Designing a minibinder for a NIPSNAP family protein

The starting design is a small helical binder that lays its first helix and its tail against a NIPSNAP family protein from Nocardioides sp. HM61.

Target: MITCVIDYTIDPAKTADFERFAAEWIRLVNEHGGQHHGYFLPAEGASDRALALFTFPSLARYEEFRALFGEHPEFIAADRIRDESGCVVRYERTFMRPVFAGDSPTA

Starting design: GAEDRNELSALAALLLDSPVHPRDSPEAQEAFLRREVRAYARRRGARLSDEDVREIVADGRARYERIKDYPGP

The predicted pose of the binder on its target:
């Protein structure tokens, strides 16, 4: 299991566009072999920071998912939300090994 | 194994896609990729020759060319 963690700097004037971008990517990840854990937007504190986390079985499975982005219309449309609105100023993508609270061996 | 090899080549592609790799020198970039591939392989118990590392990084670069223009989420 590998978790992709995306740390965003967003434009606070464009959070509605960012929420649309987030909703599309939550759906696309869940439909294509991942498990999305959600997008997290500012409530208190910095007004321009957001976070997204989603998990794939492996880096290779994430790369297979990634390879669809230029070929499938829904992926292109999802990226266009960001590109046309400018809601994302910058992002950093990190891959981390997850430890989930409910993860126990099945007897 | 082939599964470990595939995972390591995916790692190399995704490191190239990230902002953290060195950008000012091809030699520094190559050294960074090889170091990260070896580190990841050690965590998975895989044994790599120098030739294995070179081939994995080369394959990762080829994979990166297919994804570099489509950043996604």
């Amino acid at each position: 299991m590998i978790t992709c963690v995306i740390d965003y700097t967003i434009d606070p004037a464009k959070t509605a566009d960012f929420e649309r971008f987030a909703a599309e990517w939550i759906r696309l990840v869940n439909e294509h072999g991942g498990q999305h854990h959600g997008y997290f937007l500012p409530a208190e504190g910095a007004s321009d920071r957001a976070l997204a986390l989603f998990t794939f079985p492996s880096l290779a499975r994430y790369e297979e998912f990634r390879a669809l982005f230029g070929e499938h219309p829904e992926f292109i449309a999802a990226d266009r939300i960001r590109d046309e609105s400018g809601c994302v100023v910058r992002y950093e993508r990190t891959f981390m090994r997850p430890v989930f609270a409910g993860d126990s061996p099945t007897a | 194994g082939a599964e470990d090899r595939n995972e390591l080549s995916a790692l190399a592609a995704l490191l190239l896609d990230s902002p953290v790799h060195p950008r000012d020198s091809p030699e520094a970039q190559e050294a960074f990729l090889r170091r990260e591939v070896r580190a990841y392989a050690r965590r998975r118990g895989a044994r790599l020759s120098d030739e294995d590392v070179r081939e994995i990084v080369a394959d990762g670069r080829a994979r990166y060319e297919r994804i570099k223009d489509y950043p996604g989420p």

The binder's first helix covers target L59, Y62 and F95, and its D17 forms salt bridges with target R66 and R93. The tail runs past target F69 and G70, ending with P73 among hydrophobic side chains. All structures and outcomes here come from computation, and none from binding measurements.

Each candidate edits the working design, the best so far. Edited residues belong to the binder, and the residues they touch belong to the target.

1. What does E7D+L11A+L14F+I67T do? In the first helix, E7 hydrogen-bonds to the backbone of L59 and A60, while L11 and L14 cover L59. In the tail, I67 rests on R66 and A67. The candidate is a poorer predicted binder and has no reliable pose. Disturbed packing around L59 is a possible cause, but no single edit can be blamed.

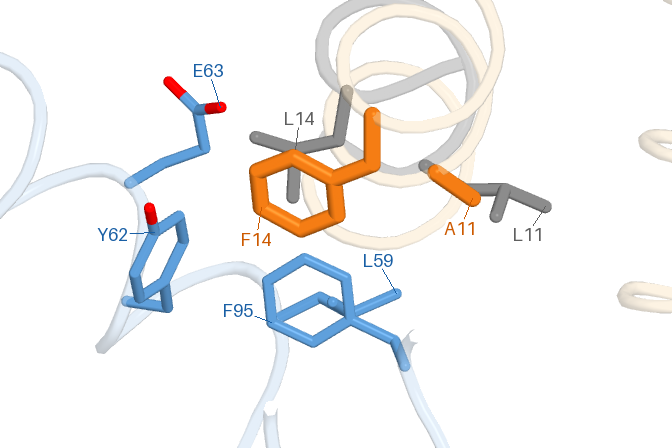
L14F and L11A near target L59, Y62 and F95, with old side chains gray, new ones orange and target residues blue. The close-ups each come from a single predicted structure, whose polar contacts are dashed; the text counts only contacts that most of the models share.

2. How does L14I+P71R fare? L14 lies against L59, Y62 and F95, and the backbone of P71 hydrogen-bonds to R93. The pair is predicted to be helpful and enters the working design. I14 keeps the same hydrophobic partners. R71 adds a salt bridge to D83, a backbone bond to D79 and packing on Y91 and the like-charged R82. Either edit could supply the gain.

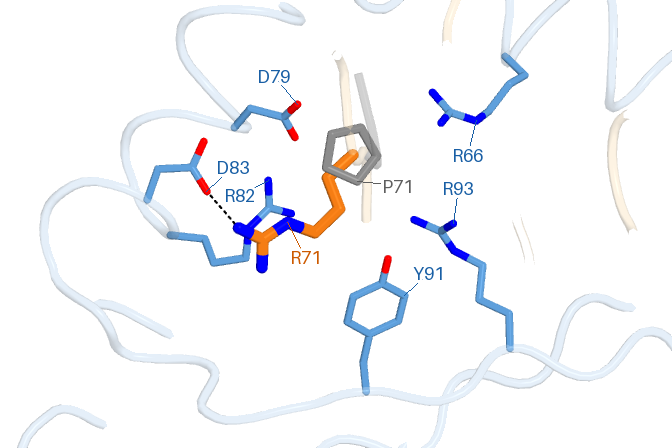
P71R beside target D79, R82, D83, Y91 and R93.

3. What follows from Y70D+R71P? Tail residue Y70 touches F69 and G70 and bonds to R66 through its backbone, while R71 pairs with D83. This candidate is predicted to bind worse. D70 retains the tyrosine's partners, but P71 gives up the links to D79 and D83. Binder A10 and I67 also lose some packing, suggesting a looser fit.

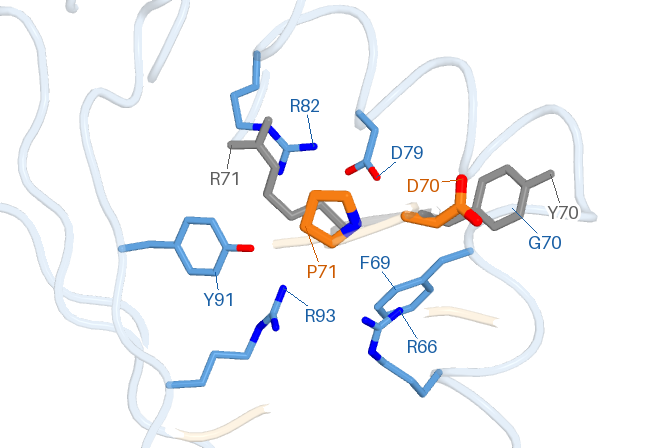
R71P and Y70D near target R66, F69, G70 and R93.

4. What about Y70D alone, replacing the ring beside F69 and G70? It is computed to be strongly unfavorable, and no dependable pose emerges. In this sequence, a small charged side chain may be a poor substitute for aromatic packing.

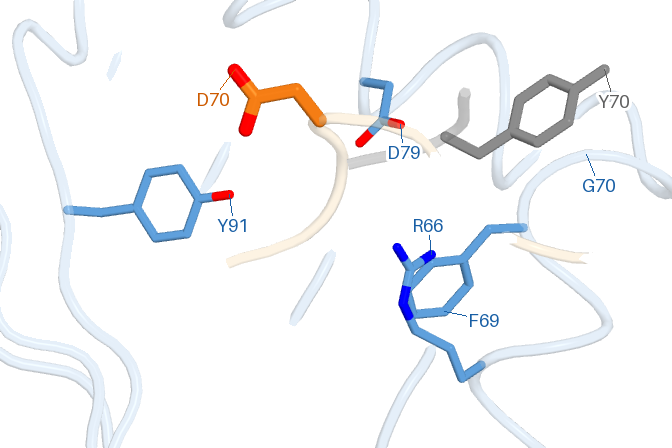
Y70D, overlaid on the earlier pose, near target R66, F69, G70 and D79.

5. Where does E7K+A10S+L11I+P73E lead? E7, A10 and L11 surround L59, and the terminal P73 nestles among I6, W25, F54 and F69. The set is expected to reduce affinity sharply, and the binder's placement becomes uncertain. Reversing the charge at position 7 and putting a carboxylate in a hydrophobic pocket are both plausible costs.

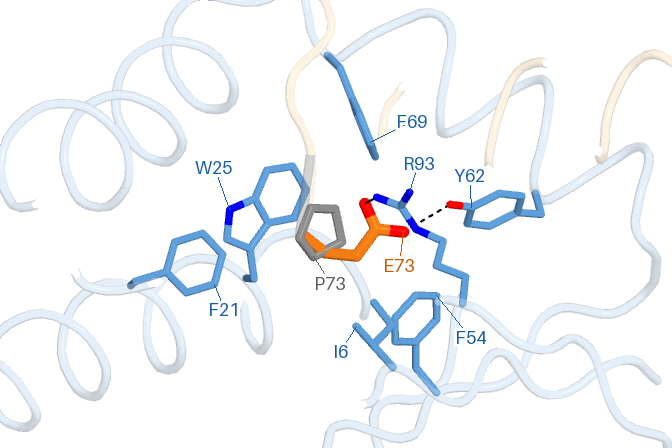
P73E among target I6, W25, F54 and F69.

6. How does the target respond to E7K+I14A+Y70L+P73L? These positions supply the bonds to L59 and A60, the packing on Y62 and F95, and tail contacts with F69. The candidate is a much poorer predicted binder, without a trustworthy pose. Position 73 stays hydrophobic, but so many contact points change that its preference cannot be read.

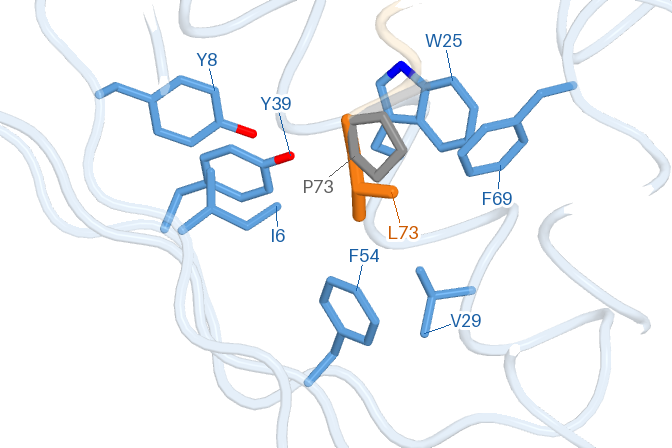
P73L among target I6, W25, F54 and F69.

7. What comes of I14L+R71Y+G72V? I14 covers L59, Y62 and F95, R71 pairs with D83, and the backbone of G72 bonds to D79 and R82. Together the edits are predicted to be harmless but bring no gain, so the working design stands. Y71 moves onto R66 and F69, V72 makes no lasting contact, and P73 loses part of its pocket. New contacts, including L14's backbone bond to R93 and binder P19's packing on Y91, may compensate.

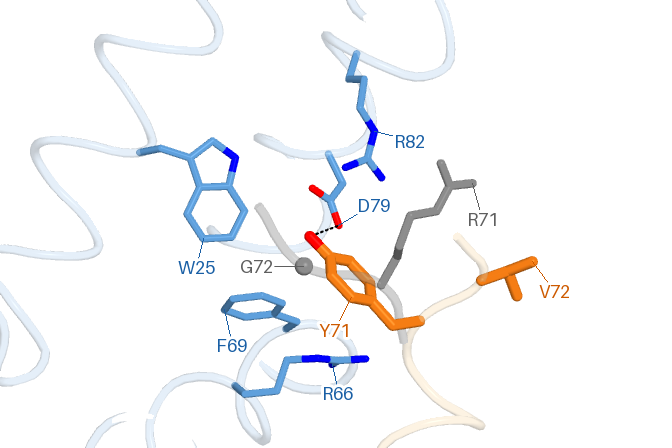
R71Y and G72V near target R66, F69, D79 and R82, with the old binder overlaid on the new pose.

8. What is the effect of L11I+I14T+S18T+R71E? L11 and I14 flank L59, S18 grazes R93, and R71 reaches D83. The combination is predicted to be harmful. The smaller, more polar T14 loses Y62, and E71 loses the salt bridge. Binder E7, A10 and Y40 also stop packing on L59, so weaker coverage of that leucine may contribute.

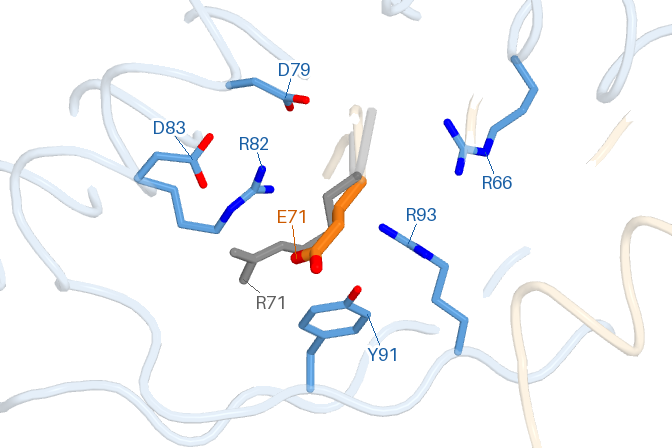
R71E near target D79, R82, D83 and R93.

9. How does A13L+S18D+Y70D turn out? In the first helix, A13 and S18 only brush E63 and R93 respectively, while Y70 rests on F69 and G70. The candidate is predicted to bind better and becomes the working design. L13 now packs on E63, D18 places a negative charge near R93 with little contact, and D70 keeps the tyrosine's partners. Since Y70D alone was unfavorable, one or both helix edits appear to offset it or change its effect.

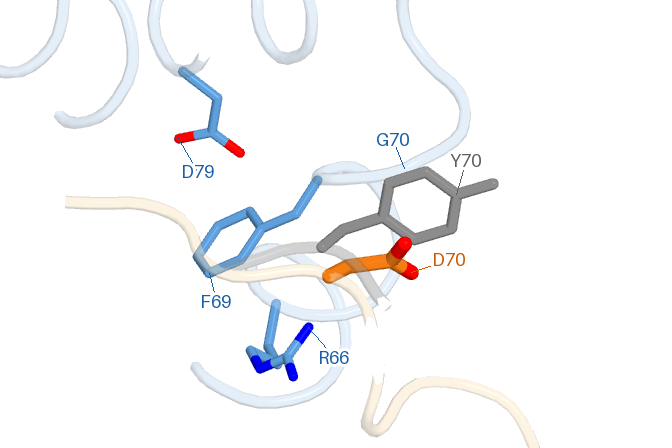
Y70D beside target R66, F69, G70 and D79.

10. Does L13V matter, given that L13 leans on E63? Predicted binding is about the same, and leucine stays. Valine still reaches E63, so the longer side chain seems unnecessary.

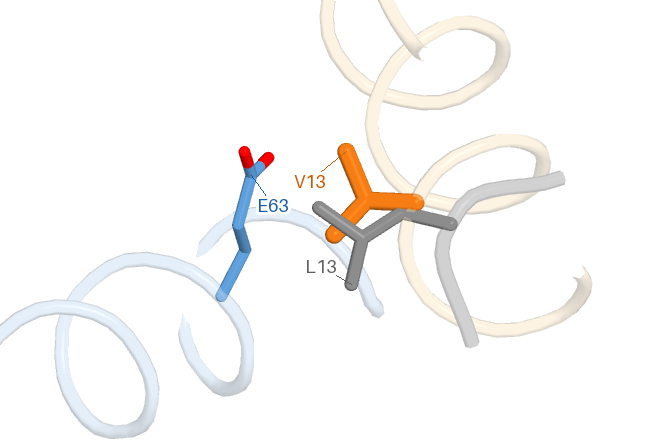
L13V beside target E63.

11. What happens with E7S+D18I? E7 bonds to the backbone of L59 and A60, and D18 sits at the fringe of R93. The pair is predicted to be very harmful, leaving no convincing pose. Serine may be too short to replace glutamate, and isoleucine offers the arginine no opposite charge.

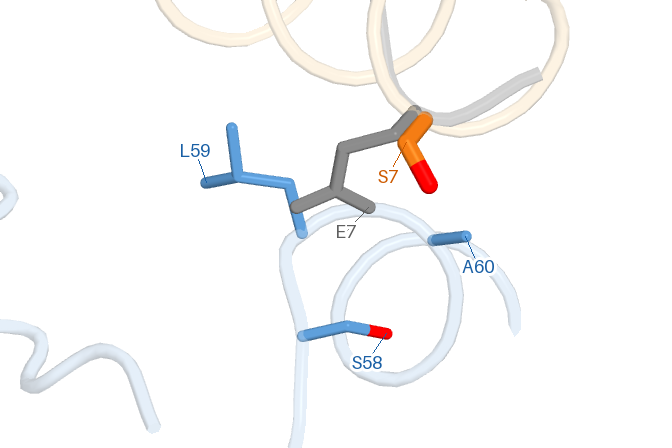
E7S, overlaid on the earlier pose, near target S58, L59 and A60.

12. How does L13I compare at the helix position facing E63? It is computed to be neutral and is not adopted. I13 keeps that contact, although binder E7 no longer packs on S58. Leucine, valine and isoleucine appear interchangeable here.

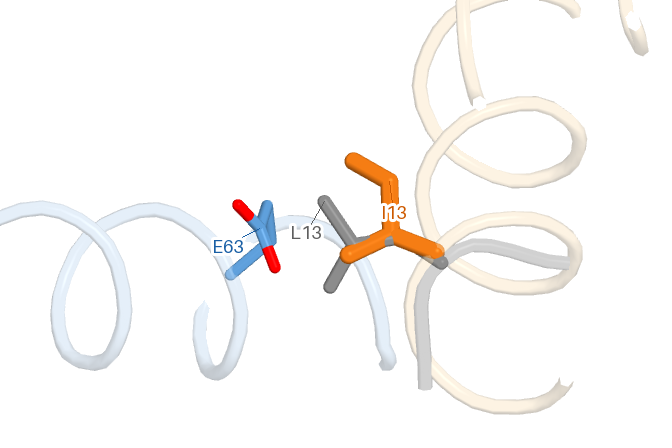
L13I beside target E63.

13. What does L11F+I14M+R63I bring? L11 and I14 pack around L59, and R63, in the binder's third helix, forms a salt bridge with target E63. The candidate is predicted to bind far worse, and its pose is unresolved. Crowding around L59 or loss of the charge pair could be responsible.

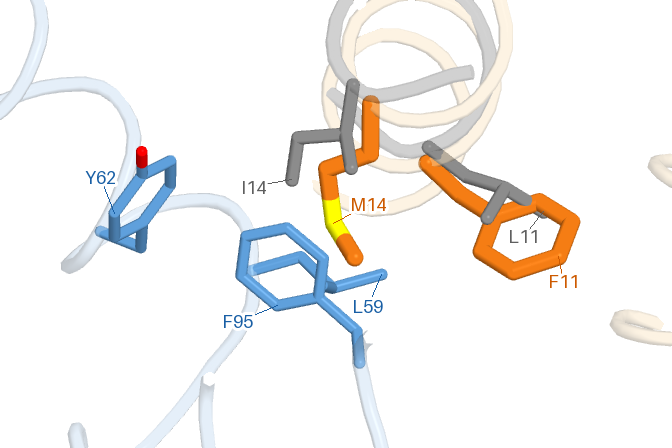
I14M and L11F, overlaid on the earlier pose, near target L59, Y62 and F95.

14. What results from E7L+A10S+Y40F? All three original residues touch L59, Y40 doing so from the second helix. The edits are expected to reduce affinity greatly. F40 keeps its packing and S10 gains a hydrogen bond to E63, but L7 touches only A60. Leucine cannot accept the target's backbone hydrogen bonds, which is a likely cost.

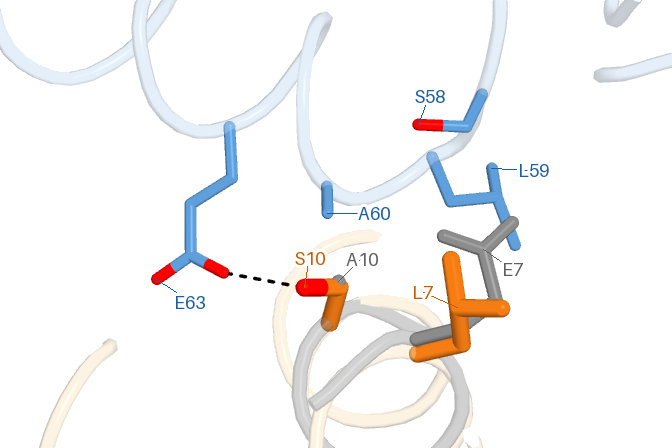
A10S and E7L near target S58, L59, A60 and E63.

15. What does E7D do by itself, shortening the acid that bonds to L59 and A60? The edit is computed to be unfavorable. D7 keeps only the bond to A60 and loses the packing on S58 and L59. Because the charge is unchanged, glutamate's reach appears to matter.

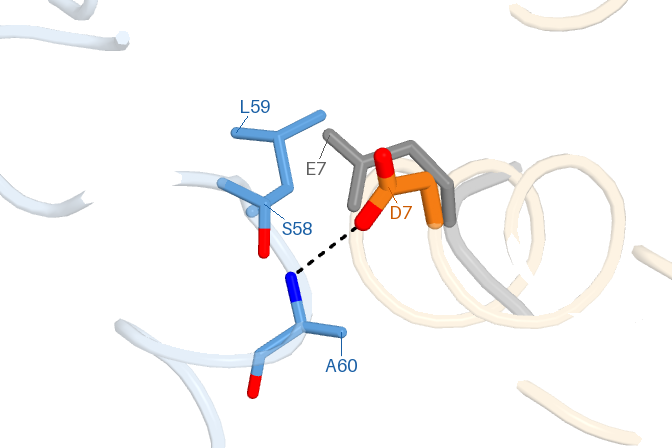
E7D beside target S58, L59 and A60.

16. How does R71P fare on its own? Tail residue R71 pairs with D83 but also lies against the positive R82. The result is a better predicted binder, which becomes the working design. P71 packs on R82 and Y91 and keeps the backbone bond to R93, while binder D17, P19 and I67 gain packing. Less repulsion and a stiffer tail may outweigh the lost salt bridge here. This also suggests that L14I may have driven the gain in candidate 2.

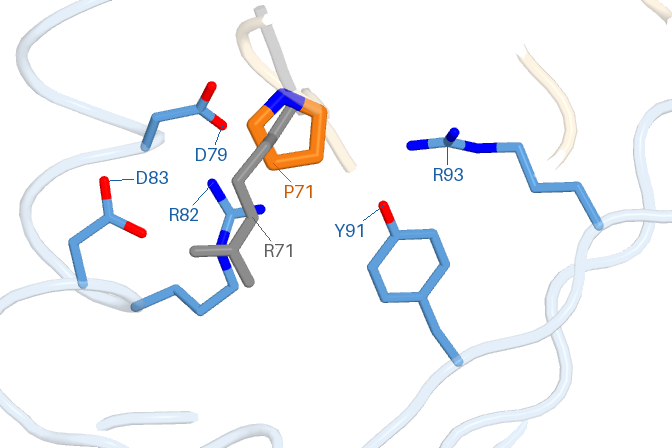
R71P near target R82, D83, Y91 and R93.

17. What about K68N+G72R in the tail? K68 forms a salt bridge with E71 and a backbone bond to R66, while G72 bonds to D79 and R82. The pair is predicted to be harmful. The pose shifts, both new residues only skim the target, and binder D70 loses its contacts. Valine at position 72 was tolerated in another setting, so losing glycine need not be the cause.

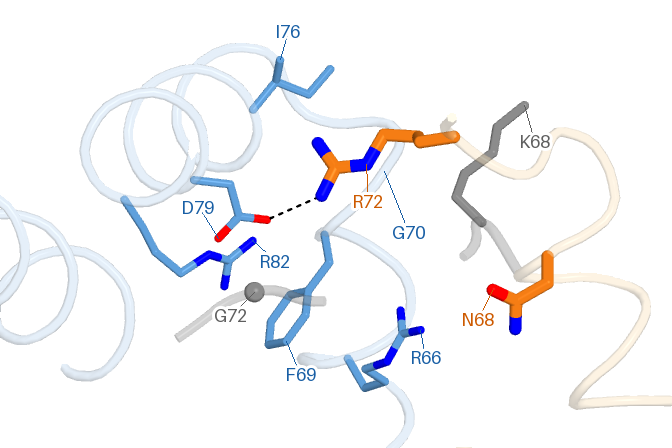
G72R and K68N near target R66, F69, D79 and R82, with the old binder overlaid on the new pose.

18. Where does I14F+D18S+D70Y leave the design? I14 covers L59, Y62 and F95, D18 borders R93, and D70 touches F69 and G70 near the like-charged D79. The candidate is predicted to bind worse. Y70 removes that charge conflict and F14 adds contact with E63, but S18 drifts clear, and binder A10 and D17 lose packing. The bulky ring may unseat the helix, or the missing acid may weaken attraction to R93.

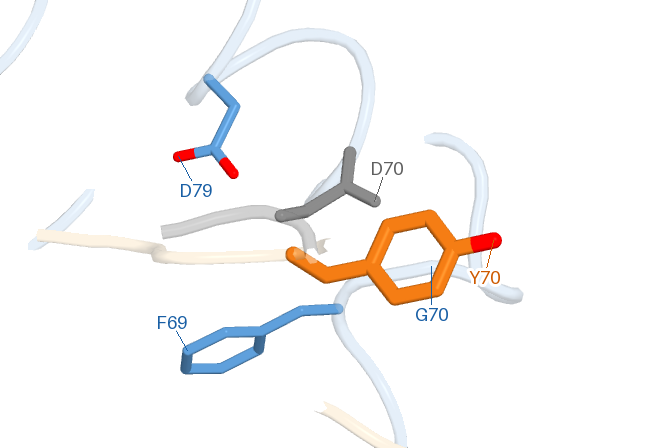
D70Y beside target F69, G70 and D79.

19. What is the effect of P19A+H21N+A46V+D69G? P19, in the first helix, rests on Y91. Among the loop residues, H21 and A46 have no stable target contact, and D69 just grazes R66. The set is expected to enhance affinity and is kept. A19 loses the Y91 contact and the other edits add none, but binder D18 now packs on R93 and forms a salt bridge with it. Replacing the neighboring proline may let D18 settle, though the edits are not tested separately.

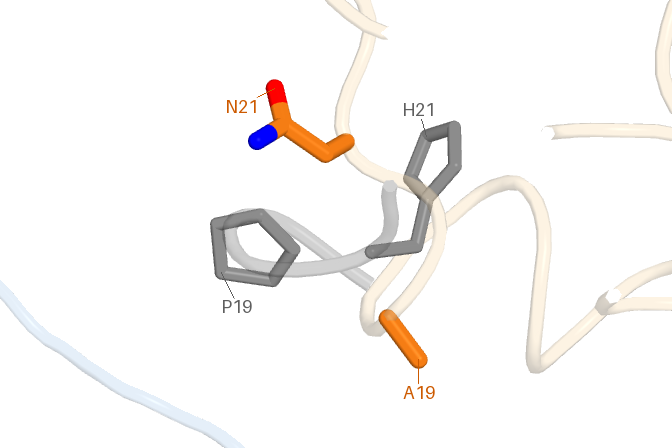
P19A and H21N, with the old binder overlaid on the new pose and no target residue near enough to draw.

Candidate 19 is the best overall, predicted to bind far better than the start and with a confidently modelled interface. It carries A13L+L14I+S18D+P19A+H21N+A46V+D69G+Y70D.

Final design: GAEDRNELSALALILLDDAVNPRDSPEAQEAFLRREVRAYARRRGVRLSDEDVREIVADGRARYERIKGDPGP

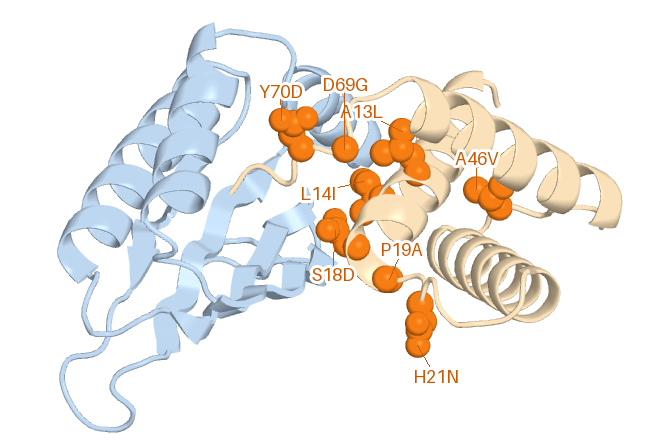
The final complex, with the target pale blue, the binder pale orange and side chains that differ from the start as orange spheres.

The predictions favor a binder that fits closely around target L59. Glutamate at binder position 7 has the clearest support, reaching the backbone of both L59 and A60. A small A10, with L11, I14 and Y40, completes that patch, and position 13 accepts leucine, valine or isoleucine against target E63. The favored design also matches charges: binder D17 and D18 meet the target's R66 and R93 patch, binder R63 meets target E63, and binder K68 meets target E71.

In the tail, the predictions favor P71 against target R82 and Y91, followed by G72 and a P73 seated in the hydrophobic pocket around target W25. Preferences at binder positions 70 and 71 appear to depend on the rest of the sequence. They argue against shortening E7 and, less firmly because those edits came in groups, against removing its charge, placing aromatic rings at 11 or 14, shrinking 14, or putting a charge at 72 or 73.